Student: Which surface of the target does this nanobody cover? The target is an HMA domain-containing protein from Pseudomonadota.

Target sequence: MIFFIIGALPNAIAWAQESTTTVIQVDGLSCPFCTYGLEKQLKKVVGVGSVSIDMKEGKATITMQQSVDDSVLRQAVEKAGFTARNISHR

Starting nanobody: QVQLVESGGGLAKPGGSLRLSCVATGTSSRFLLAGWYRQAPGKDRELVAEIFINGNANYADSVKGRFTISRDDAKNAVYLQMSDLKSEDTAVYYCNIDLPREPGYYPRAEEYWGQGTRVTVSS

Co-folded model of the target and the binder:
Amino acid sequence: MIFFIIGALPNAIAWAQESTTTVIQVDGLSCPFCTYGLEKQLKKVVGVGSVSIDMKEGKATITMQQSVDDSVLRQAVEKAGFTARNISHR
Amino acid sequence: QVQLVESGGGLAKPGGSLRLSCVATGTSSRFLLAGWYRQAPGKDRELVAEIFINGNANYADSVKGRFTISRDDAKNAVYLQMSDLKSEDTAVYYCNIDLPREPGYYPRAEEYWGQGTRVTVSS
Repeated sequence: MIFFIIGALPNAIAWAQESTTTVIQVDGLSCPFCTYGLEKQLKKVVGVGSVSIDMKEGKATITMQQSVDDSVLRQAVEKAGFTARNISHR
Repeated sequence: QVQLVESGGGLAKPGGSLRLSCVATGTSSRFLLAGWYRQAPGKDRELVAEIFINGNANYADSVKGRFTISRDDAKNAVYLQMSDLKSEDTAVYYCNIDLPREPGYYPRAEEYWGQGTRVTVSS
């Protein structure tokens, strides 16, 4: 009845590849209070997991659990009142 | 203790205007995000308008061009000016604000909701 429960995870690498990292260069990150809005808008995007904002470098680093069109990410940034200058997928 | 005091709802005729107000008491912190949601009978609550601390505002498509959100940080208030009211604007309207959990520290925030104010638009 219960077979290979321990053996069900031999290829952790394979399912770990479903999550990717995206870095968005964001213009206008000059206010610590303003980063809250950016994080909140990015977290609303379906497929976005975590959001980390580096105001000093002007970038938002997000984990992606599924593919998301760059235009959707740009729109989320714009709704928070900023501009997405560059989007890089890792 | 933070409390939200809503006012300005009531009965209006189609084409009329109302101004909703929401004032936060018990805090000196600026709103990180403030907004208005509405819920009509039998429908899900929906975002009507929101305004960020940087002043950027977003609106639902159904109210764009008719409603204006604004904020007055000196009074800890957010307002919704509703113009050209229609029967489909009939709903309970809720103020929603996010405040920093600790003064001057972000991104930790706490969300607060008003009790709701009824808006009825009918002939």

Tutor: It covers a mostly helical patch. One stretch runs from target Pro32 to Lys44, including the aromatic Phe33 and Tyr36, and the other runs from Glu78 into a loop at Gly81 and Phe82. Numbering is sequential along each chain, with no antibody scheme. All structures and binding outcomes here come from computation, and none is a measurement.

Student: Taking the starting design as the reference, what does asparagine in place of binder Gly104 do?

Tutor: The variant is predicted to bind about equally well. Either residue at this CDR3 position only grazes target Phe33, so the added amide finds no evident partner. The reference stays.

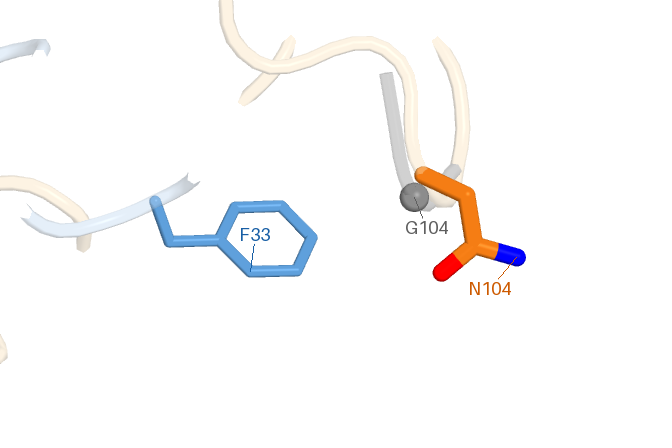
Asparagine in place of Gly104 near target Phe33, with the old side chain gray, the new one orange and target residues blue. Each close-up shows one of several predicted models, with close polar atoms joined by dashes; a bond that most other predictions lack is treated as absent in the text.

Student: And isoleucine in place of Glu111, also in CDR3?

Tutor: That change is expected to enhance affinity, and it enters the reference. The glutamate has no lasting contact with the target, while isoleucine just reaches target Lys40. So light a touch hardly explains the gain, especially as a negative charge near a lysine would usually seem welcome.

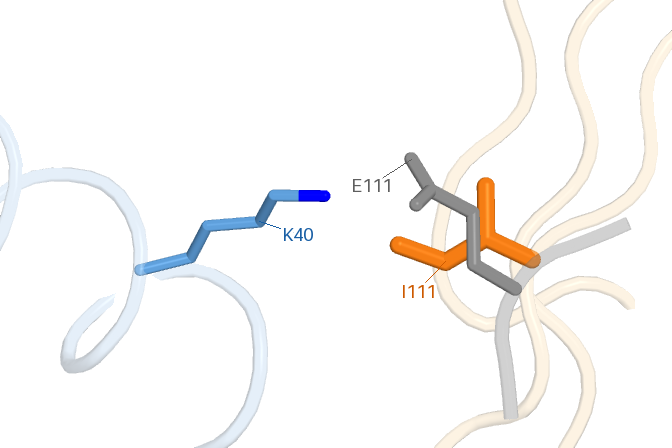
Isoleucine in place of Glu111, with target Lys40.

Student: What about isoleucine in place of Leu33 in CDR1, together with asparagine in place of Gly104?

Tutor: This variant is a better predicted binder, and both changes carry forward. Leu33 rests against target Lys40, whereas Ile33 rests against Tyr36, whose ring suits a branched hydrocarbon. Asn104 has no persistent contact, and binder Glu50 loses its hydrogen bond to target Gln41. Since Asn104 alone was neutral earlier, isoleucine is the likelier contributor, though it is not tested alone.

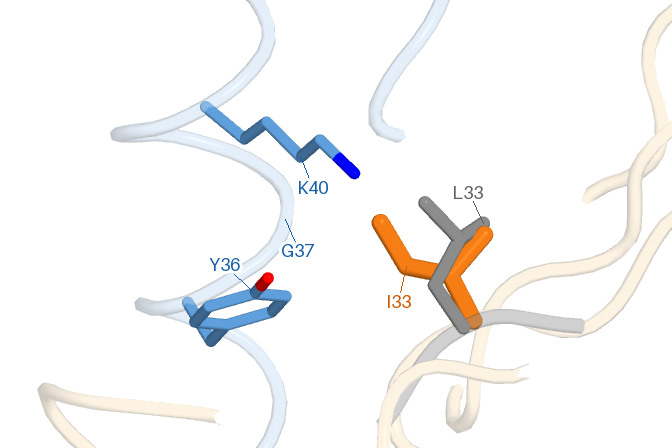
Isoleucine in place of Leu33, with target Tyr36, Gly37 and Lys40.

Student: How does glutamate in place of the new Ile33 fare?

Tutor: It is computed to be strongly unfavorable. Isoleucine lies against target Tyr36, but with glutamate the binder has no reliable placement. Burying a charge in a nonpolar contact is probably costly, even with target Lys40 nearby. Ile33 stays.

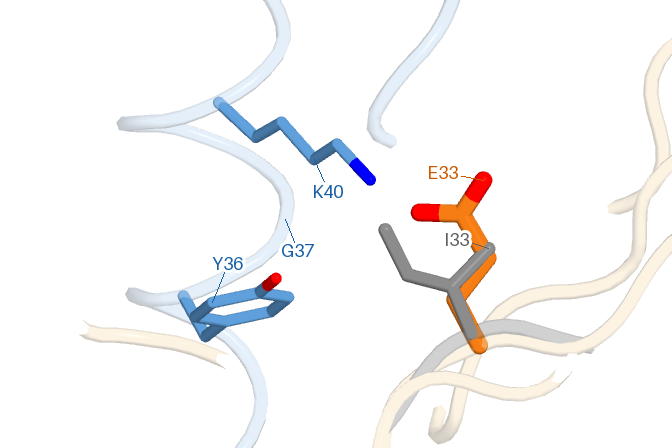
Glutamate in place of Ile33, overlaid on the earlier design's pose, with target Tyr36, Gly37 and Lys40.

Student: Next door in CDR1, what about valine in place of Leu32?

Tutor: By the score, it is far inferior. Leucine spans target Phe33 and Tyr36, while valine keeps only Tyr36, and binder Asn56 also loses its contact with target Ala80. Valine is one carbon shorter and seems unable to bridge both rings.

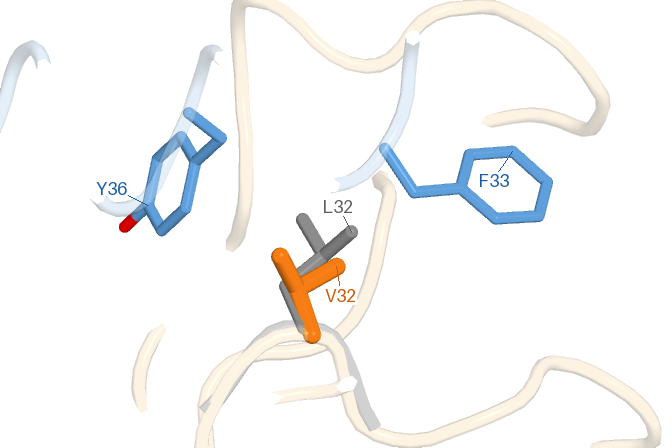
Valine in place of Leu32, with target Phe33 and Tyr36.

Student: And phenylalanine in place of Leu32, with serine in place of Ile33?

Tutor: The pair is predicted to bind much worse. The original residues cover target Phe33 and Tyr36, but the variant cannot be positioned with confidence. Phenylalanine may crowd the site, and serine removes nonpolar surface, but their effects cannot be separated.

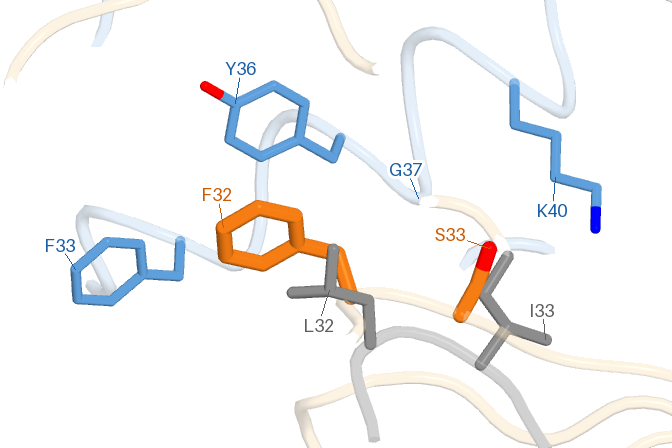
Phenylalanine in place of Leu32 and serine in place of Ile33, with target Phe33, Tyr36, Gly37 and Lys40.

Student: In CDR2, what comes of threonine in place of Ile53?

Tutor: A much poorer predicted binder. Both residues sit against target Phe33 and Cys34, so the contacts alone don't explain it. Threonine is smaller and carries a hydroxyl, which plausibly makes it a weaker cover for this hydrophobic spot.

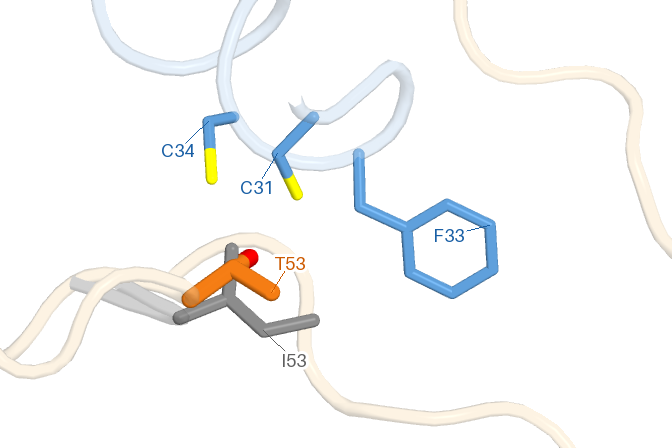
Threonine in place of Ile53, with target Cys31, Phe33 and Cys34.

Student: What happens with isoleucine in place of Asp98 in CDR3?

Tutor: Affinity is expected to fall sharply. Aspartate lies against target Tyr36, hydrogen-bonds to it and forms a salt bridge with Lys40. Isoleucine can make neither polar interaction, which may be why no dependable pose emerges.

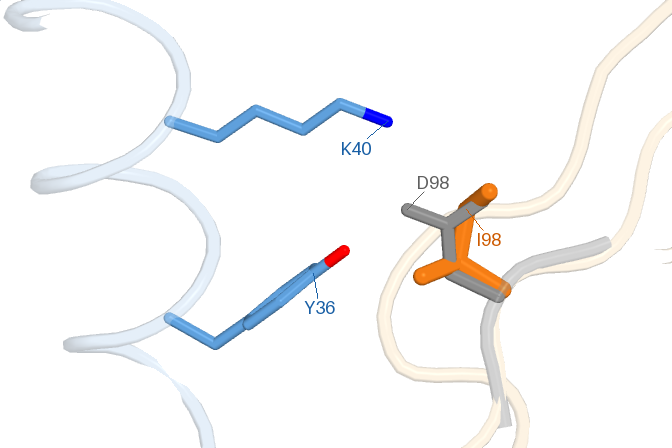
Isoleucine in place of Asp98, overlaid on the earlier design's pose, with target Tyr36 and Lys40.

Student: And serine in place of both Asn54 and Asn58 in CDR2?

Tutor: The variant is inferior by the score. In the reference, Asn54 touches target Cys34 and hydrogen-bonds to the backbone of Ala80, while Asn58 leans on Lys79 and bonds to its backbone. The serines only brush these residues, probably being too short, and binder Asn56 slips off Ala80.

Other bonds appear, from binder Glu50 to target Gln41 and Lys44 and from Asn56 to the backbone of Glu78, but they apparently do not compensate. Neither serine can be blamed alone, and both asparagines stay.

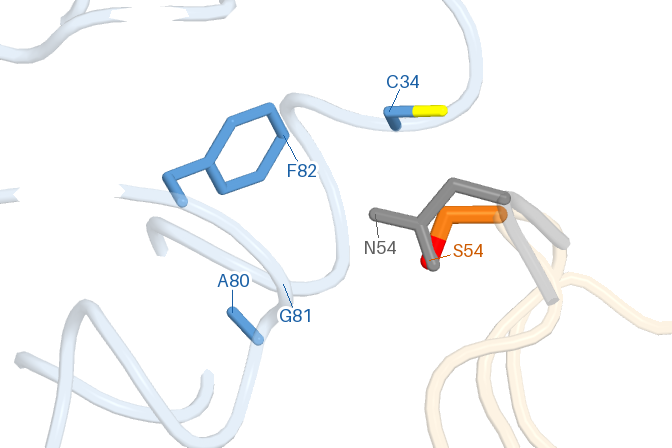
Serine in place of Asn54, with target Cys34, Ala80, Gly81 and Phe82.

Student: What about asparagine in place of Tyr106 in CDR3?

Tutor: Predicted binding is essentially unchanged. Tyr106 covers target Pro32 and Phe33, and asparagine lets go of both, but neighboring binder Tyr105 takes over those contacts. The loop seems to have a spare aromatic ring for the job. The reference keeps Tyr106.

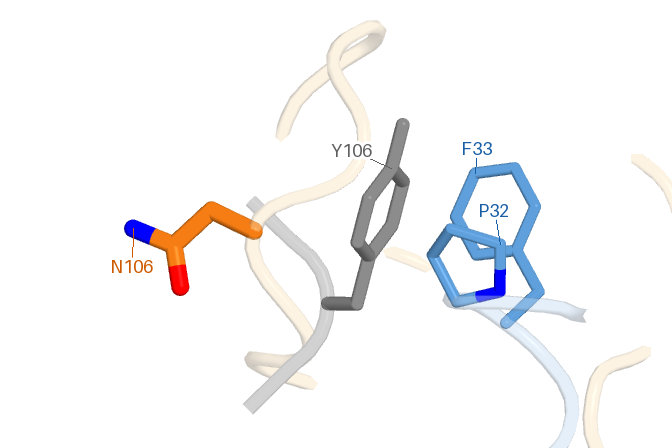
Asparagine in place of Tyr106, with target Pro32 and Phe33.

Student: In the same loop, tyrosine in place of Pro103?

Tutor: It is computed to be roughly neutral and is not kept. Proline skims target Phe33, and tyrosine finds no stable contact despite its size. Binder Asn54 and Tyr106 lose their contacts with target Cys34 and Pro32, respectively, at no evident net cost.

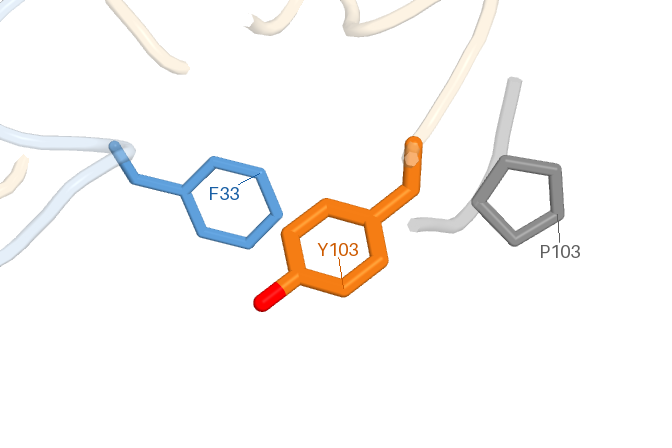
Tyrosine in place of Pro103 near target Phe33, with the old binder overlaid on the new pose.

Student: How about tryptophan in place of Arg30 in CDR1, plus valine in place of Phe52 in CDR2?

Tutor: Together they are computed to be highly unfavorable, leaving no trustworthy pose. Arg30 is only at the fringe of target Phe33, whereas Phe52 lies across Gly37, Gln41 and Ala80. A broad ring fits well over such small residues as glycine and alanine, so its loss is a plausible cause, but the bulky tryptophan could also be responsible.

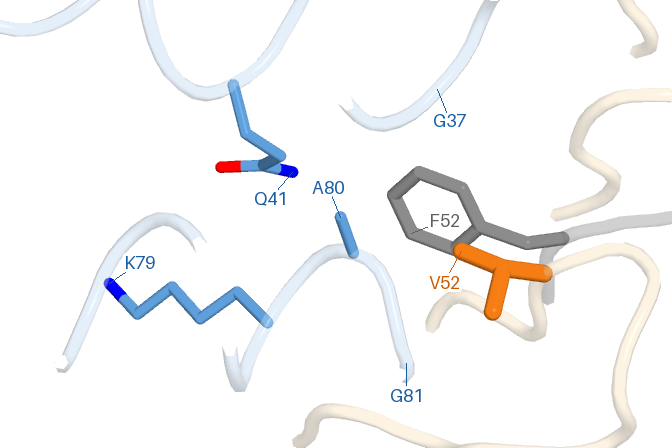
Valine in place of Phe52, with target Gly37, Gln41, Lys79, Ala80 and Gly81.

Student: Back in CDR1, what does tyrosine in place of Leu32 do?

Tutor: It is expected to reduce affinity. Like leucine, tyrosine reaches target Phe33 and Tyr36, but binder Tyr106 comes off Pro32 and Phe33, and Asn56 comes off Ala80. The larger ring may disturb the surrounding fit. Taken with valine, this suggests that leucine is about the size the site accommodates.

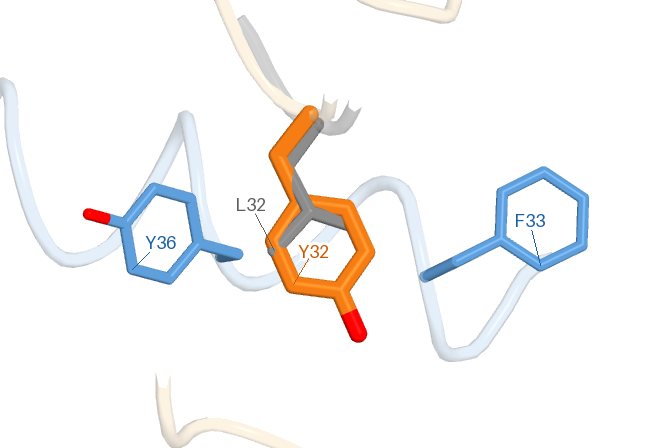
Tyrosine in place of Leu32, with target Phe33 and Tyr36.

Student: And arginine in place of Pro107 in CDR3?

Tutor: This variant is superior by the score and becomes the reference. Proline lightly touches target Tyr36, and arginine does the same while also approaching Glu39. Attraction between opposite charges may help, although no salt bridge is seen, and removing proline could also let the loop settle differently.

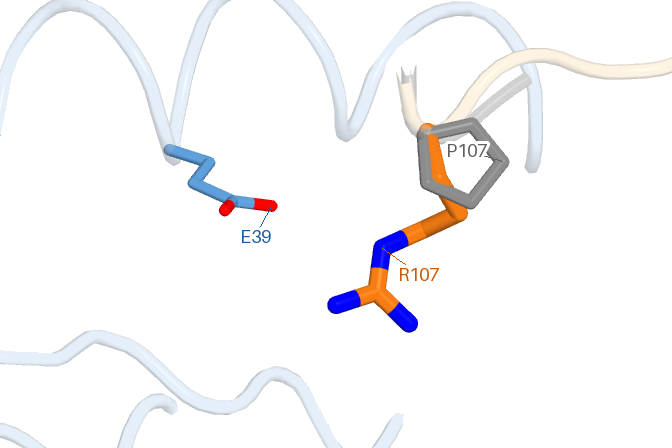
Arginine in place of Pro107, with target Glu39.

Student: What about lysine in place of Ile53 in CDR2?

Tutor: It is predicted to bind worse. Lysine still lies against target Phe33 and Cys34, and binder Ile33 even gains contacts with target Gly37 and Lys40. Lysine's carbon chain may partly imitate isoleucine, but like threonine it brings a polar group to a spot that seems to prefer hydrocarbon.

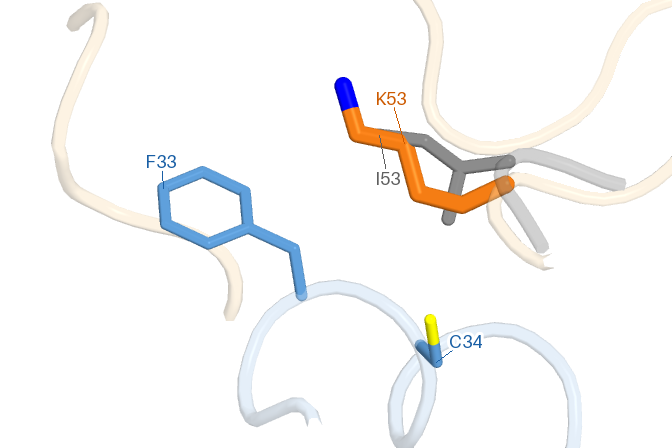
Lysine in place of Ile53, with target Phe33 and Cys34.

Student: And glutamine in place of Asp98 in CDR3?

Tutor: That gives a far poorer predicted binder, with no convincing pose. Glutamine could in principle hydrogen-bond to target Tyr36 as aspartate does, but it is longer and has no charge to pair with Lys40. Together with the isoleucine result, this suggests a need for a short, acidic side chain.

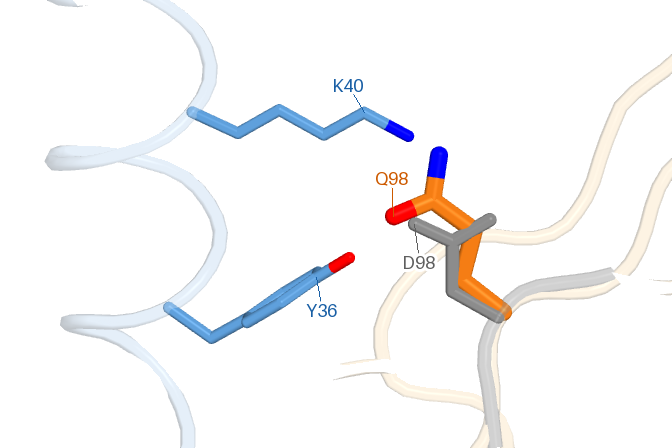
Glutamine in place of Asp98, overlaid on the earlier design's pose, with target Tyr36 and Lys40.

Student: Which design comes out best overall?

Tutor: The one carrying Ile33, Asn104, Arg107 and Ile111. It is predicted to bind far better than the starting nanobody, although confidence in its modelled interface is only moderate.

Final nanobody: QVQLVESGGGLAKPGGSLRLSCVATGTSSRFLIAGWYRQAPGKDRELVAEIFINGNANYADSVKGRFTISRDDAKNAVYLQMSDLKSEDTAVYYCNIDLPREPNYYRRAEIYWGQGTRVTVSS

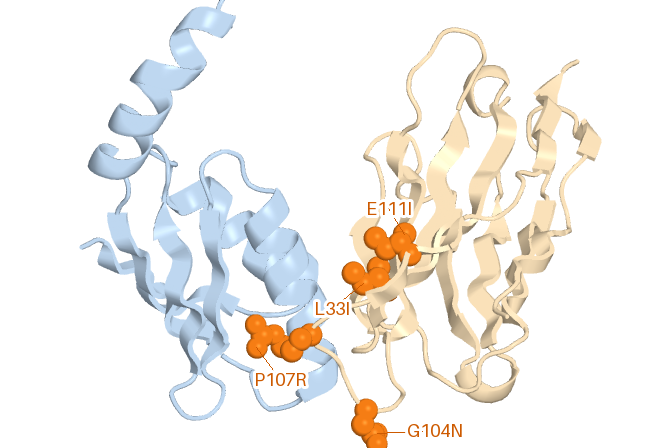
The whole final complex, with the target pale blue, the binder pale orange and side chains that differ from the start as orange spheres.

Student: So what does this target want from a binder?

Tutor: The predictions favor medium-sized aliphatic side chains on its hydrophobic patch: binder Leu32 across target Phe33 and Tyr36, Ile33 against Tyr36, and Ile53 over Phe33 and Cys34. Beside them, they favor the short acid Asp98, paired with target Tyr36 and Lys40.

Binder Phe52 over target Gly37 and Ala80, and Asn54 and Asn58 bonding to the backbone of Ala80 and Lys79, also look worth keeping, though each is tested only in a paired change. CDR3 is more tolerant at positions 103, 104 and 106, and Arg107 and Ile111 bring predicted gains from the interface's edge.

The changes to avoid, by these predictions, are shrinking or enlarging binder Leu32, putting polar or charged groups at binder positions 33 and 53, and removing the charge of Asp98.